Antibody Substitutions Against a DUF6626 Family Protein

An arginine on a loop near the C-terminus stands out in this binding site, which also spans a short strand and a largely nonpolar helical surface. The target is a DUF6626 family protein from Rhodobacterales, and the binder is an antibody Fv.

Target sequence: MLLMESIYKKLKAESLVENAEAFSQKWCNRSRSWYAVQKCSNSDLSVQAAVACLRRSQARLIISHLQRKRLGSAIDAEIETLRDVISCLEAHLRDKHCILSVVPVEVRKPKML

Starting design: VH: QVQLVQSGAEVKKPGSSVKVSCKASGGTFSNYAISWVRQAPGQGLEWMGWIISYVNVSNYAQKFQGRVIITADESSNTAYMELNSLKSEDTAVYYCAKGRGGLTFTPGRMHTSAFDIWGQGTMVTVSS VL: DIVLTQTPLSLPVSLGDQASISCRSSQSLVDDYGENWLHWYLQKPGQSPKLLIYKASNRASGVPDRFSGSGSGTDFTLKISRVEAEDLGVYFCSQSFQIEDITFGAGTKLELK

This is the structural model for those sequences.
Amino acid sequence: MLLMESIYKKLKAESLVENAEAFSQKWCNRSRSWYAVQKCSNSDLSVQAAVACLRRSQARLIISHLQRKRLGSAIDAEIETLRDVISCLEAHLRDKHCILSVVPVEVRKPKML
Amino acid sequence: QVQLVQSGAEVKKPGSSVKVSCKASGGTFSNYAISWVRQAPGQGLEWMGWIISYVNVSNYAQKFQGRVIITADESSNTAYMELNSLKSEDTAVYYCAKGRGGLTFTPGRMHTSAFDIWGQGTMVTVSS
Amino acid sequence: DIVLTQTPLSLPVSLGDQASISCRSSQSLVDDYGENWLHWYLQKPGQSPKLLIYKASNRASGVPDRFSGSGSGTDFTLKISRVEAEDLGVYFCSQSFQIEDITFGAGTKLELK
């Protein structure tokens, strides 16, 4: 499964994205048809699409956390999904494109293990 | 290395607004939280809010919600703080400050960092 | 809101004395990985605040080793082993445990007897 498919399905399951066209435009900063074209050609996230998706995921994670005070534990699944999506995008940029991520949000990994 | 340079002192009348600028030099601030902190004469420090321009997210202390607007312009590497409906109690030195790192997500929490770089301060005097 | 209570509010010293400043938090500032999100600043007369200690015990760059921070959870201490004239000013503790609200202690004025 392409990483973009995995990410899209995760975001859609949390209602963070309405459809594949919105994922292409609003999360990946691409044309509305981008996801369908990439899926048809078995092509995964480019650097530009991965960076755009990462930036959007980070912005949403911050906003979701600020909303947690008002919404309580109901938003926790969304927060964990965004944390997972961010980790996958960082790994993709590092492993496939040799880019070490410099991001405004750092997801802490366990230190003492 | 990174320095924050703020706009000059201002004298304002009650009911008016002020907009203070904070320009970074020697590096960029887009990935960091830029906070605004004020200090009334002879008083302590009071956090007003922050912005992270890379993700275009801002957050305000509840006391200032509805009166403060914090913005940033990435192309000029400048953050701004606008405070509306000024009162004499708003007479203070206003600082911008940069976090030493980005935000940190831990289970159930998101943290900011200590302020490692501070602007020189901007005195805003509100008097009739 | 997380309230920070500093004691004492005024600390008269002679040069060469040891000095100890306390900061107590209304809520725990330790995260799940053992890091404490409590920081110390010095504001000298007529100057901007300057970071001394971050995350309870880490000295910022350029801070002399006579400054040390300790504590965890709700109780924190800043110590100065031998006070010098350049150390005079107001010391603030600050917490950044939650992104939605950053708070400061009221300050401790370190001054000559």
């Amino acid at each position: 499964m392409l990483l973009m498919e995995s990410i899209y399905k995760k975001l859609k399951a949390e209602s963070l994205v309405e459809n594949a066209e919105a994922f292409s435009q609003k999360w990946c900063n691409r044309s509305r048809s981008w996801y369908a074209v990439q899926k048809c050609s078995n092509s995964d996230l480019s650097v530009q699409a991965a960076v755009a998706c990462l930036r959007r995921s980070q912005a949403r994670l911050i906003i979701s956390h600020l909303q947690r005070k008002r919404l309580g534990s109901a938003i926790d699944a969304e927060i964990e999904t965004l944390r997972d999506v961010i980790s996958c995008l960082e790994a993709h940029l590092r492993d496939k494109h040799c880019i070490l991520s410099v991001v405004p949000v750092e997801v802490r990994k366990p230190k003492m293990l | 290395q990174v320095q924050l340079v703020q706009s000059g002192a201002e004298v304002k009348k009650p009911g008016s607004s002020v907009k203070v600028s904070c320009k970074a030099s020697g590096g960029t601030f887009s990935n960091y939280a830029i906070s605004w902190v004020r200090q009334a004469p002879g008083q302590g420090l009071e956090w007003m809010g922050w912005i992270i321009s890379y993700v275009n997210v801002s957050n305000y202390a509840q006391k200032f919600q509805g009166r403060v607007i914090i913005t940033a312009d990435e192309s000029s590497n400048t953050a701004y703080m606008e405070l509306n409906s000024l009162k004499s109690e708003d007479t203070a030195v206003y600082y911008c400050a940069k976090g030493r790192g980005g935000l940190t997500f831990t289970p159930g929490r998101m943290h900011t960092s200590a302020f490692d770089i501070w602007g020189q301060g901007t005195m805003v005097t509100v008097s009739s | 809101d997380i309230v920070l209570t500093q004691t004492p509010l005024s600390l008269p010293v002679s040069l060469g004395d040891q000095a100890s400043i306390s900061c107590r938090s209304s809520q725990s500032l330790v995260d799940d990985y053992g890091e404490n999100w409590l920081h110390w600043y010095l504001q000298k007369p007529g100057q901007s605040p300057k970071l001394l200690i971050y995350k309870a015990s880490n000295r910022a760059s350029g801070v002399p080793d006579r400054f040390s921070g300790s504590g965890s959870g709700t109780d924190f201490t800043l110590k100065i082993s031998r006070v010098e004239a350049e150390d005079l000013g107001v010391y603030f503790c600050s917490q950044s445990f939650q992104i939605e609200d950053i708070t400061f202690g009221a300050g401790t004025k370190l001054e000559l007897k």

Every structure here is predicted, and each outcome is inferred from the modelled interface rather than measured. Binder residues are marked HC (heavy chain) or LC (light chain), unmarked residues are the target's, and numbering is sequential along each chain. Each round modifies the template, the best design so far.

Round 1. HC I52 grazes I62 and P104, and HC R109 grazes H65. What follows from HC I to W at position 52 with R to K at position 109?

Result: The pair is computed to be unfavorable and is dropped. The tryptophan meets V105 and the lysine still grazes H65, but HC F105 loses I79 and R83, and HC M110 loses L61. The added bulk may displace CDR-H3, though neither substitution is tested alone.

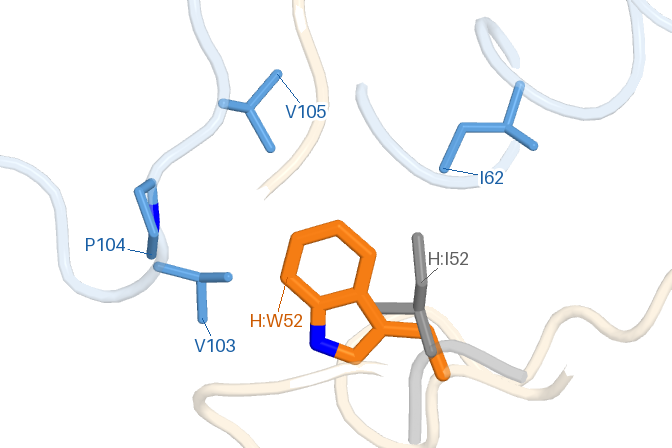
HC I to W at position 52, old side chain gray and new orange, with target I62, V103, P104 and V105 in blue. These views use one predicted model apiece and draw its polar contacts as dashes; the text counts only contacts that most of the models share.

Round 2. LC F97, in CDR-L3, has no consistent target contact. What does F to Y at position 97 do?

Result: It is computed to be neutral, and the template stands. The tyrosine finds no steady target partner either.

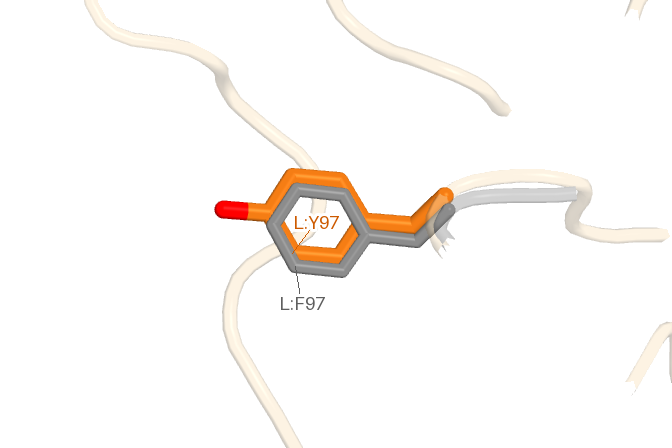
LC F to Y at position 97, with no target residue near enough to draw.

Round 3. HC G108, in CDR-H3, brushes H65. How does G to S at position 108 fare?

Result: The computed effect is negligible, so glycine stays. Serine gives up that marginal contact, which probably matters little.

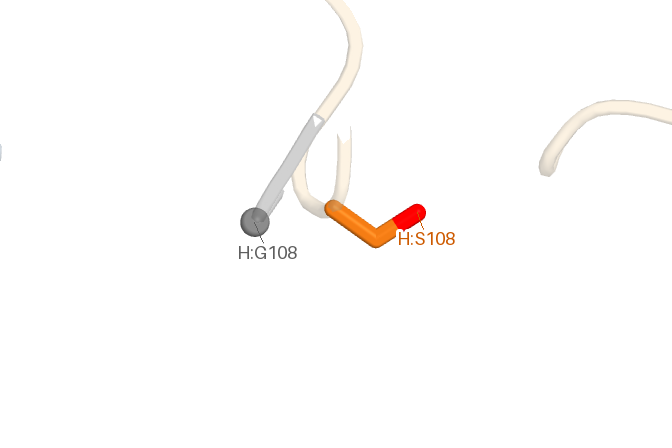
HC G to S at position 108, with no target residue in drawing range.

Round 4. In CDR-H2, HC W50 skims I62 and HC N59 rests against L66. What about W to F at position 50 with N to L at position 59?

Result: Together they are computed to be unfavorable, and neither is kept. Leucine retains L66, but the smaller ring leaves I62. CDR-H3 gains hydrogen bonds to P104 and E106 while losing the same helical contacts as in round 1, suggesting a similar shift.

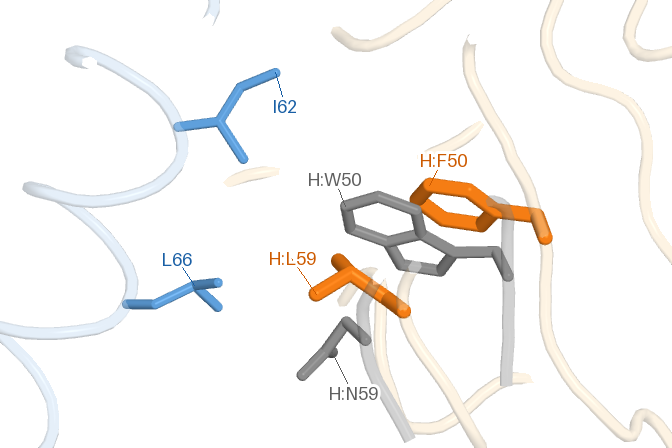
HC W to F at position 50 and N to L at position 59, with target I62 and L66.

Round 5. HC V55, also in CDR-H2, lies against A59. What comes of V to A at position 55?

Result: Alanine is computed to be unfavorable, so valine remains. A59 is still contacted, but the shorter side chain probably buries less nonpolar surface.

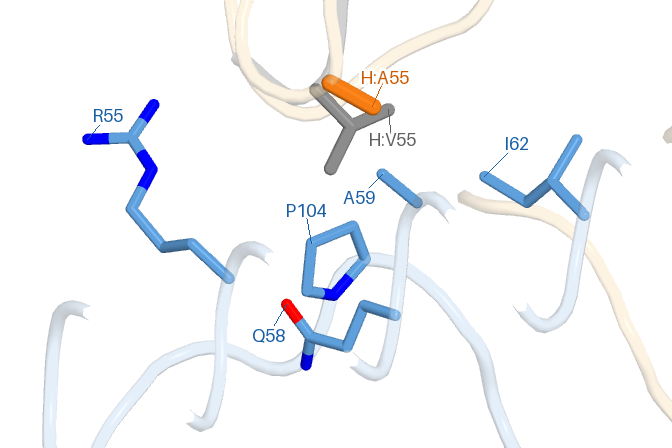
HC V to A at position 55, with target R55, Q58, A59, I62 and P104.

Round 6. HC G102 in CDR-H3 just reaches P104, while LC Y33 in CDR-L1 lies along R108, K109 and P110. What happens with HC G to P at position 102 and LC Y to D at position 33?

Result: The combination is computed to be favorable and becomes the template. Proline fits against P104, V105 and E106. The aspartate forms a salt bridge with R108 and a backbone hydrogen bond to K111, and LC E35 also pairs with R108. Proline may stiffen the loop while the acid complements a basic patch, but their contributions cannot be separated.

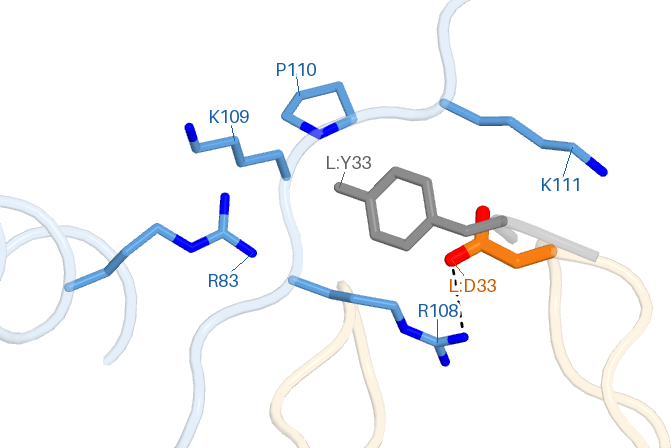
LC Y to D at position 33, with target R108, K109, P110 and K111.

Round 7. HC T104, in CDR-H3, sits against R108. Does T to K at position 104 matter?

Result: The substitution is computed to be neutral and is not adopted. Lysine only brushes E106, and LC D31 and LC E35 lose their salt bridges to R108. The contacts do not explain why this costs so little.

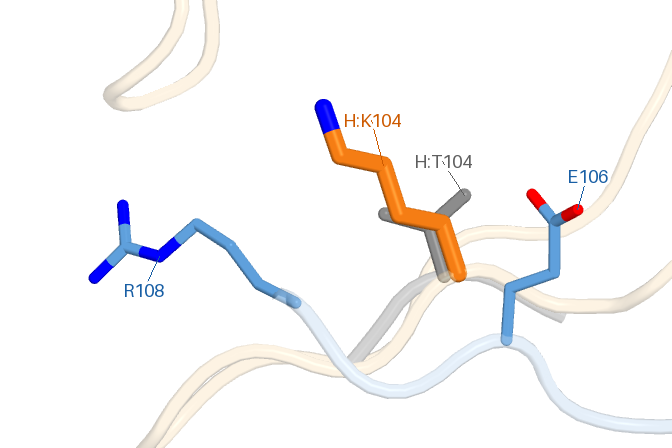
HC T to K at position 104, with target E106 and R108.

Round 8. Nearby HC T106 also leans on R108. What does T to L at position 106 bring?

Result: Leucine is computed to be strongly unfavorable and is discarded. It leaves R108 for glancing contact with H65 and R83, while HC P102 loses P104 and V105. A larger, nonpolar side chain here may pull the loop out of alignment with the target strand.

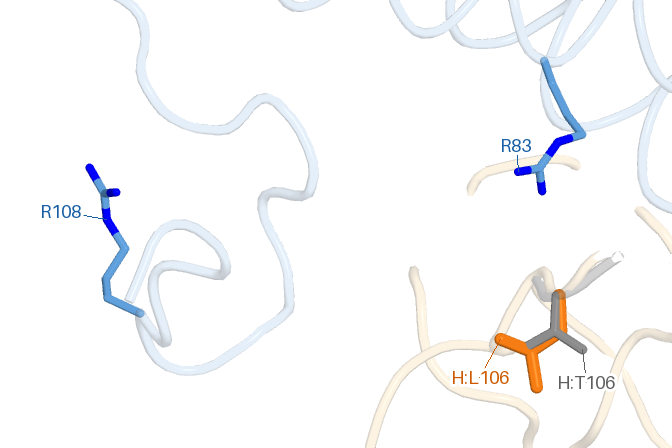
HC T to L at position 106, with target R83 and R108.

Round 9. HC F105 nestles among L61, I79, R83 and V107, and shares backbone hydrogen bonds with E106 and R108. How does F to N at position 105 compare?

Result: Little changes in the computed outcome, and phenylalanine stays. Asparagine contacts R108 instead, and the loop rearranges, with HC P102 bonding to the E106 backbone and HC L103 meeting E106 and R108. This alternative fit may offset the lost ring.

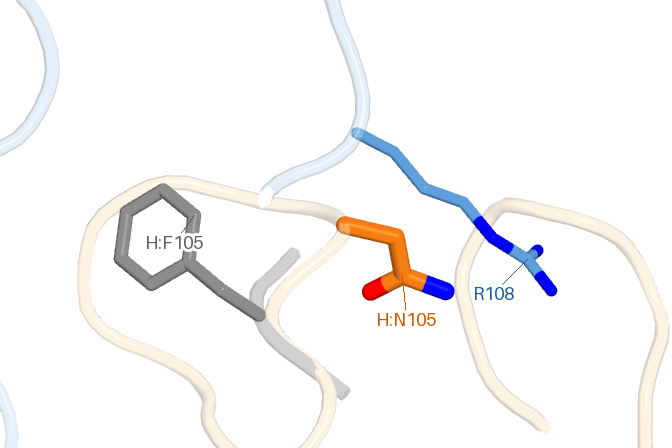
HC F to N at position 105, with target R108 and the old binder overlaid on the new pose.

Round 10. HC N59 touches L66, while HC L103 contacts I62 and V105 and pairs with the backbone of P104 and E106. What of N to Y at position 59 with L to V at position 103?

Result: This pair is computed to be neutral, leaving the template unchanged. Tyrosine keeps L66, and valine loses I62 but preserves V105 and the backbone bonds, which may matter more than side-chain length.

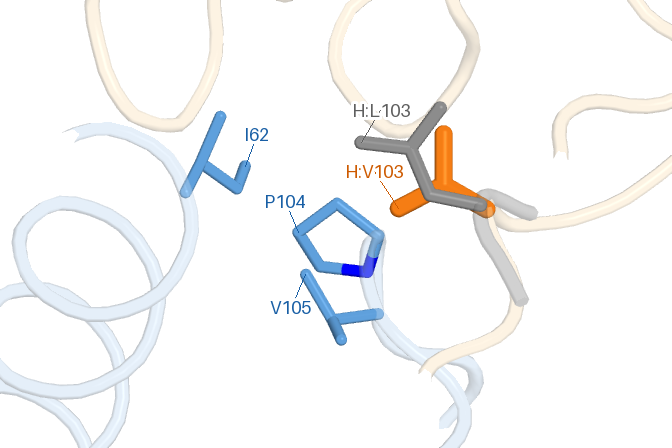
HC L to V at position 103, with target I62, P104 and V105.

Round 11. HC M110, in CDR-H3, covers helix residues L61, I62 and H65. What does M to F at position 110 do?

Result: Phenylalanine is computed to be favorable and is carried forward. It holds those contacts and adds V105, which HC L103 gives up. The rigid ring plausibly fills the nonpolar space between helix and strand more fully.

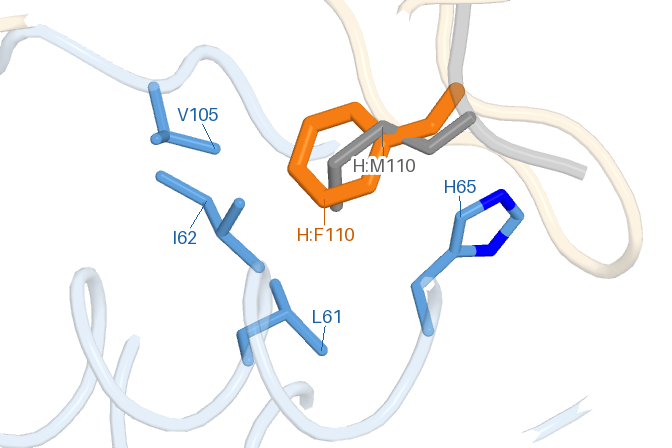
HC M to F at position 110, with target L61, I62, H65 and V105.

Round 12. HC F105 still sits among L61, I79, R83 and V107. How does F to Y at position 105 fare?

Result: The exchange is computed to be neutral and is not retained. Tyrosine reproduces the contacts and backbone bonds, so its hydroxyl seems merely tolerated.

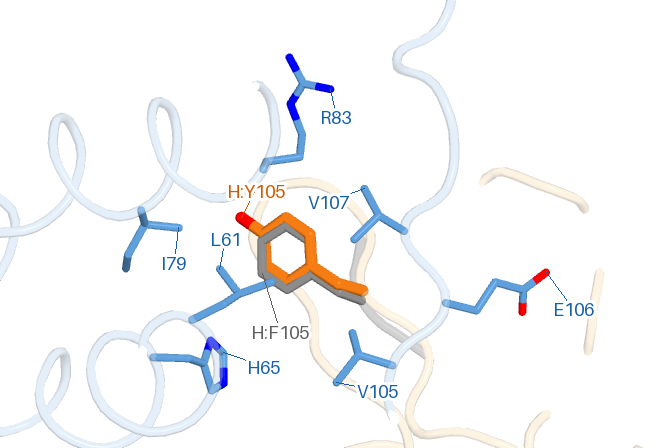
HC F to Y at position 105, with target L61, I79, R83 and V107.

Round 13. HC L103 meets I62 and bonds to P104 and E106, and HC P107 touches P110. What follows from L to V at position 103 with P to F at position 107?

Result: No clear difference is computed, and the template stands. Valine trades I62 for V105 with its backbone bonds intact, and phenylalanine finds only P110, apparently adding little.

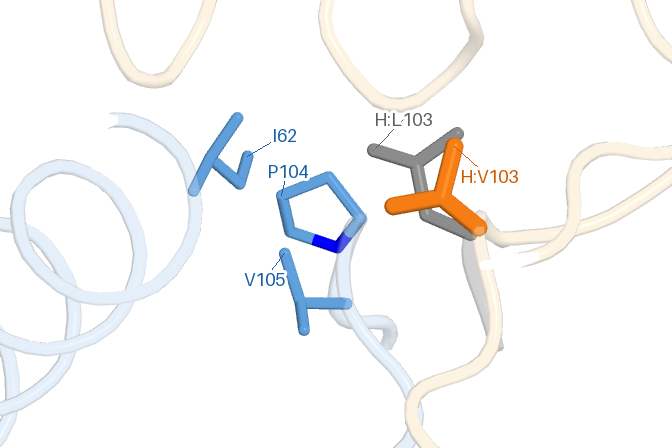
HC L to V at position 103, with target I62, P104 and V105.

Round 14. HC V55 rests on A59. What comes of V to L at position 55?

Result: The substitution is computed to be favorable and enters the template. Leucine keeps A59 and reaches R55, Q58 and P104, although HC V57 loses I63. Taken with alanine's result, this suggests that nonpolar reach helps here.

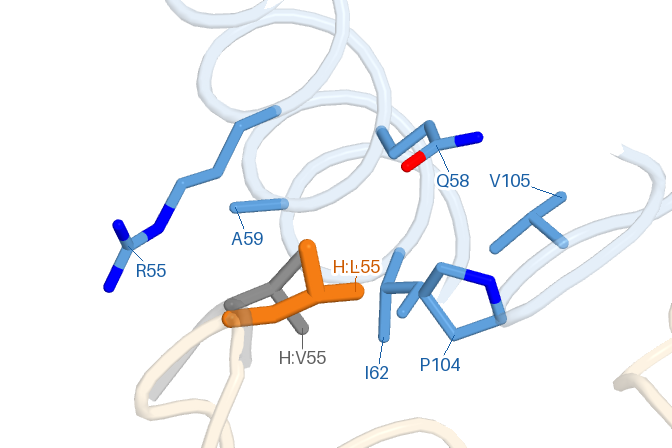
HC V to L at position 55, with target R55, Q58, A59 and P104.

Round 15. LC D32, in CDR-L1, makes a backbone hydrogen bond to K111. What about D to N at position 32?

Result: Asparagine is computed to be neutral, so aspartate stays. Only a faint contact with K111 remains, suggesting that neither this bond nor this charge is essential.

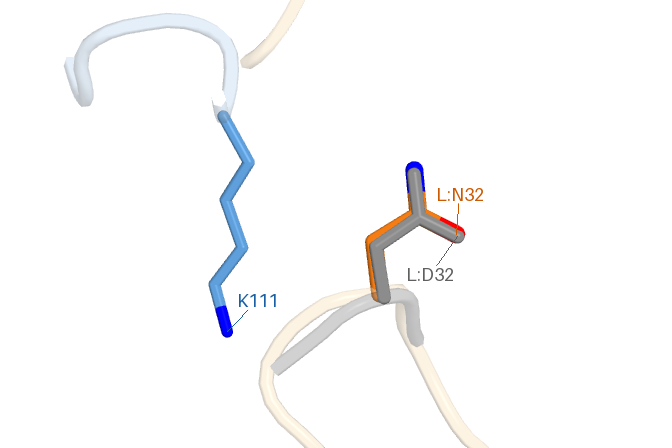
LC D to N at position 32, with target K111.

The best design comes from round 14 and is computed to be far more favorable than the start. It carries HC L55, HC P102, HC F110 and LC D33, and its interface is predicted with confidence.

Final design: VH: QVQLVQSGAEVKKPGSSVKVSCKASGGTFSNYAISWVRQAPGQGLEWMGWIISYLNVSNYAQKFQGRVIITADESSNTAYMELNSLKSEDTAVYYCAKGRGPLTFTPGRFHTSAFDIWGQGTMVTVSS VL: DIVLTQTPLSLPVSLGDQASISCRSSQSLVDDDGENWLHWYLQKPGQSPKLLIYKASNRASGVPDRFSGSGSGTDFTLKISRVEAEDLGVYFCSQSFQIEDITFGAGTKLELK

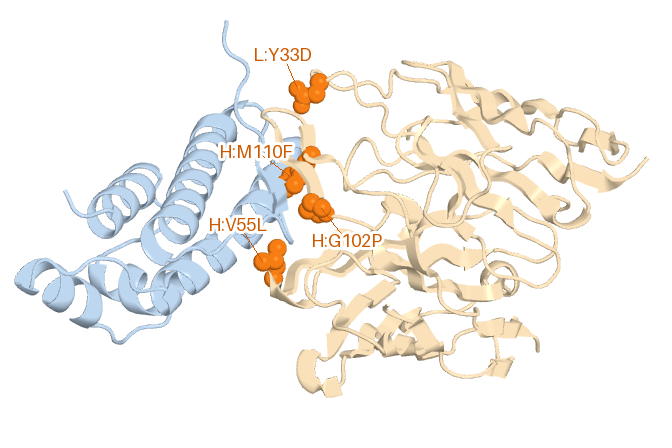
The final complex, target pale blue and binder pale orange, with substituted side chains as orange spheres.

What does this target want from a binder? The predictions favor a CDR-H3 whose backbone, at HC positions 103 and 105, pairs with P104, E106 and R108. Those side chains have some latitude: an aromatic at HC 105 fills the pocket by L61 and I79, yet asparagine does about as well in a rearranged fit. Against the helix, the models prefer larger nonpolar residues, leucine at HC 55 and phenylalanine at HC 110. They also favor proline at HC 102 together with aspartate at LC 33, part of an acidic cluster around R108.

The predictions argue most strongly against replacing the small, polar threonine at HC 106 with leucine. They also disfavor shortening HC 55, and the paired substitutions involving HC 50 or HC 52 that draw CDR-H3 away from L61, I79 and R83.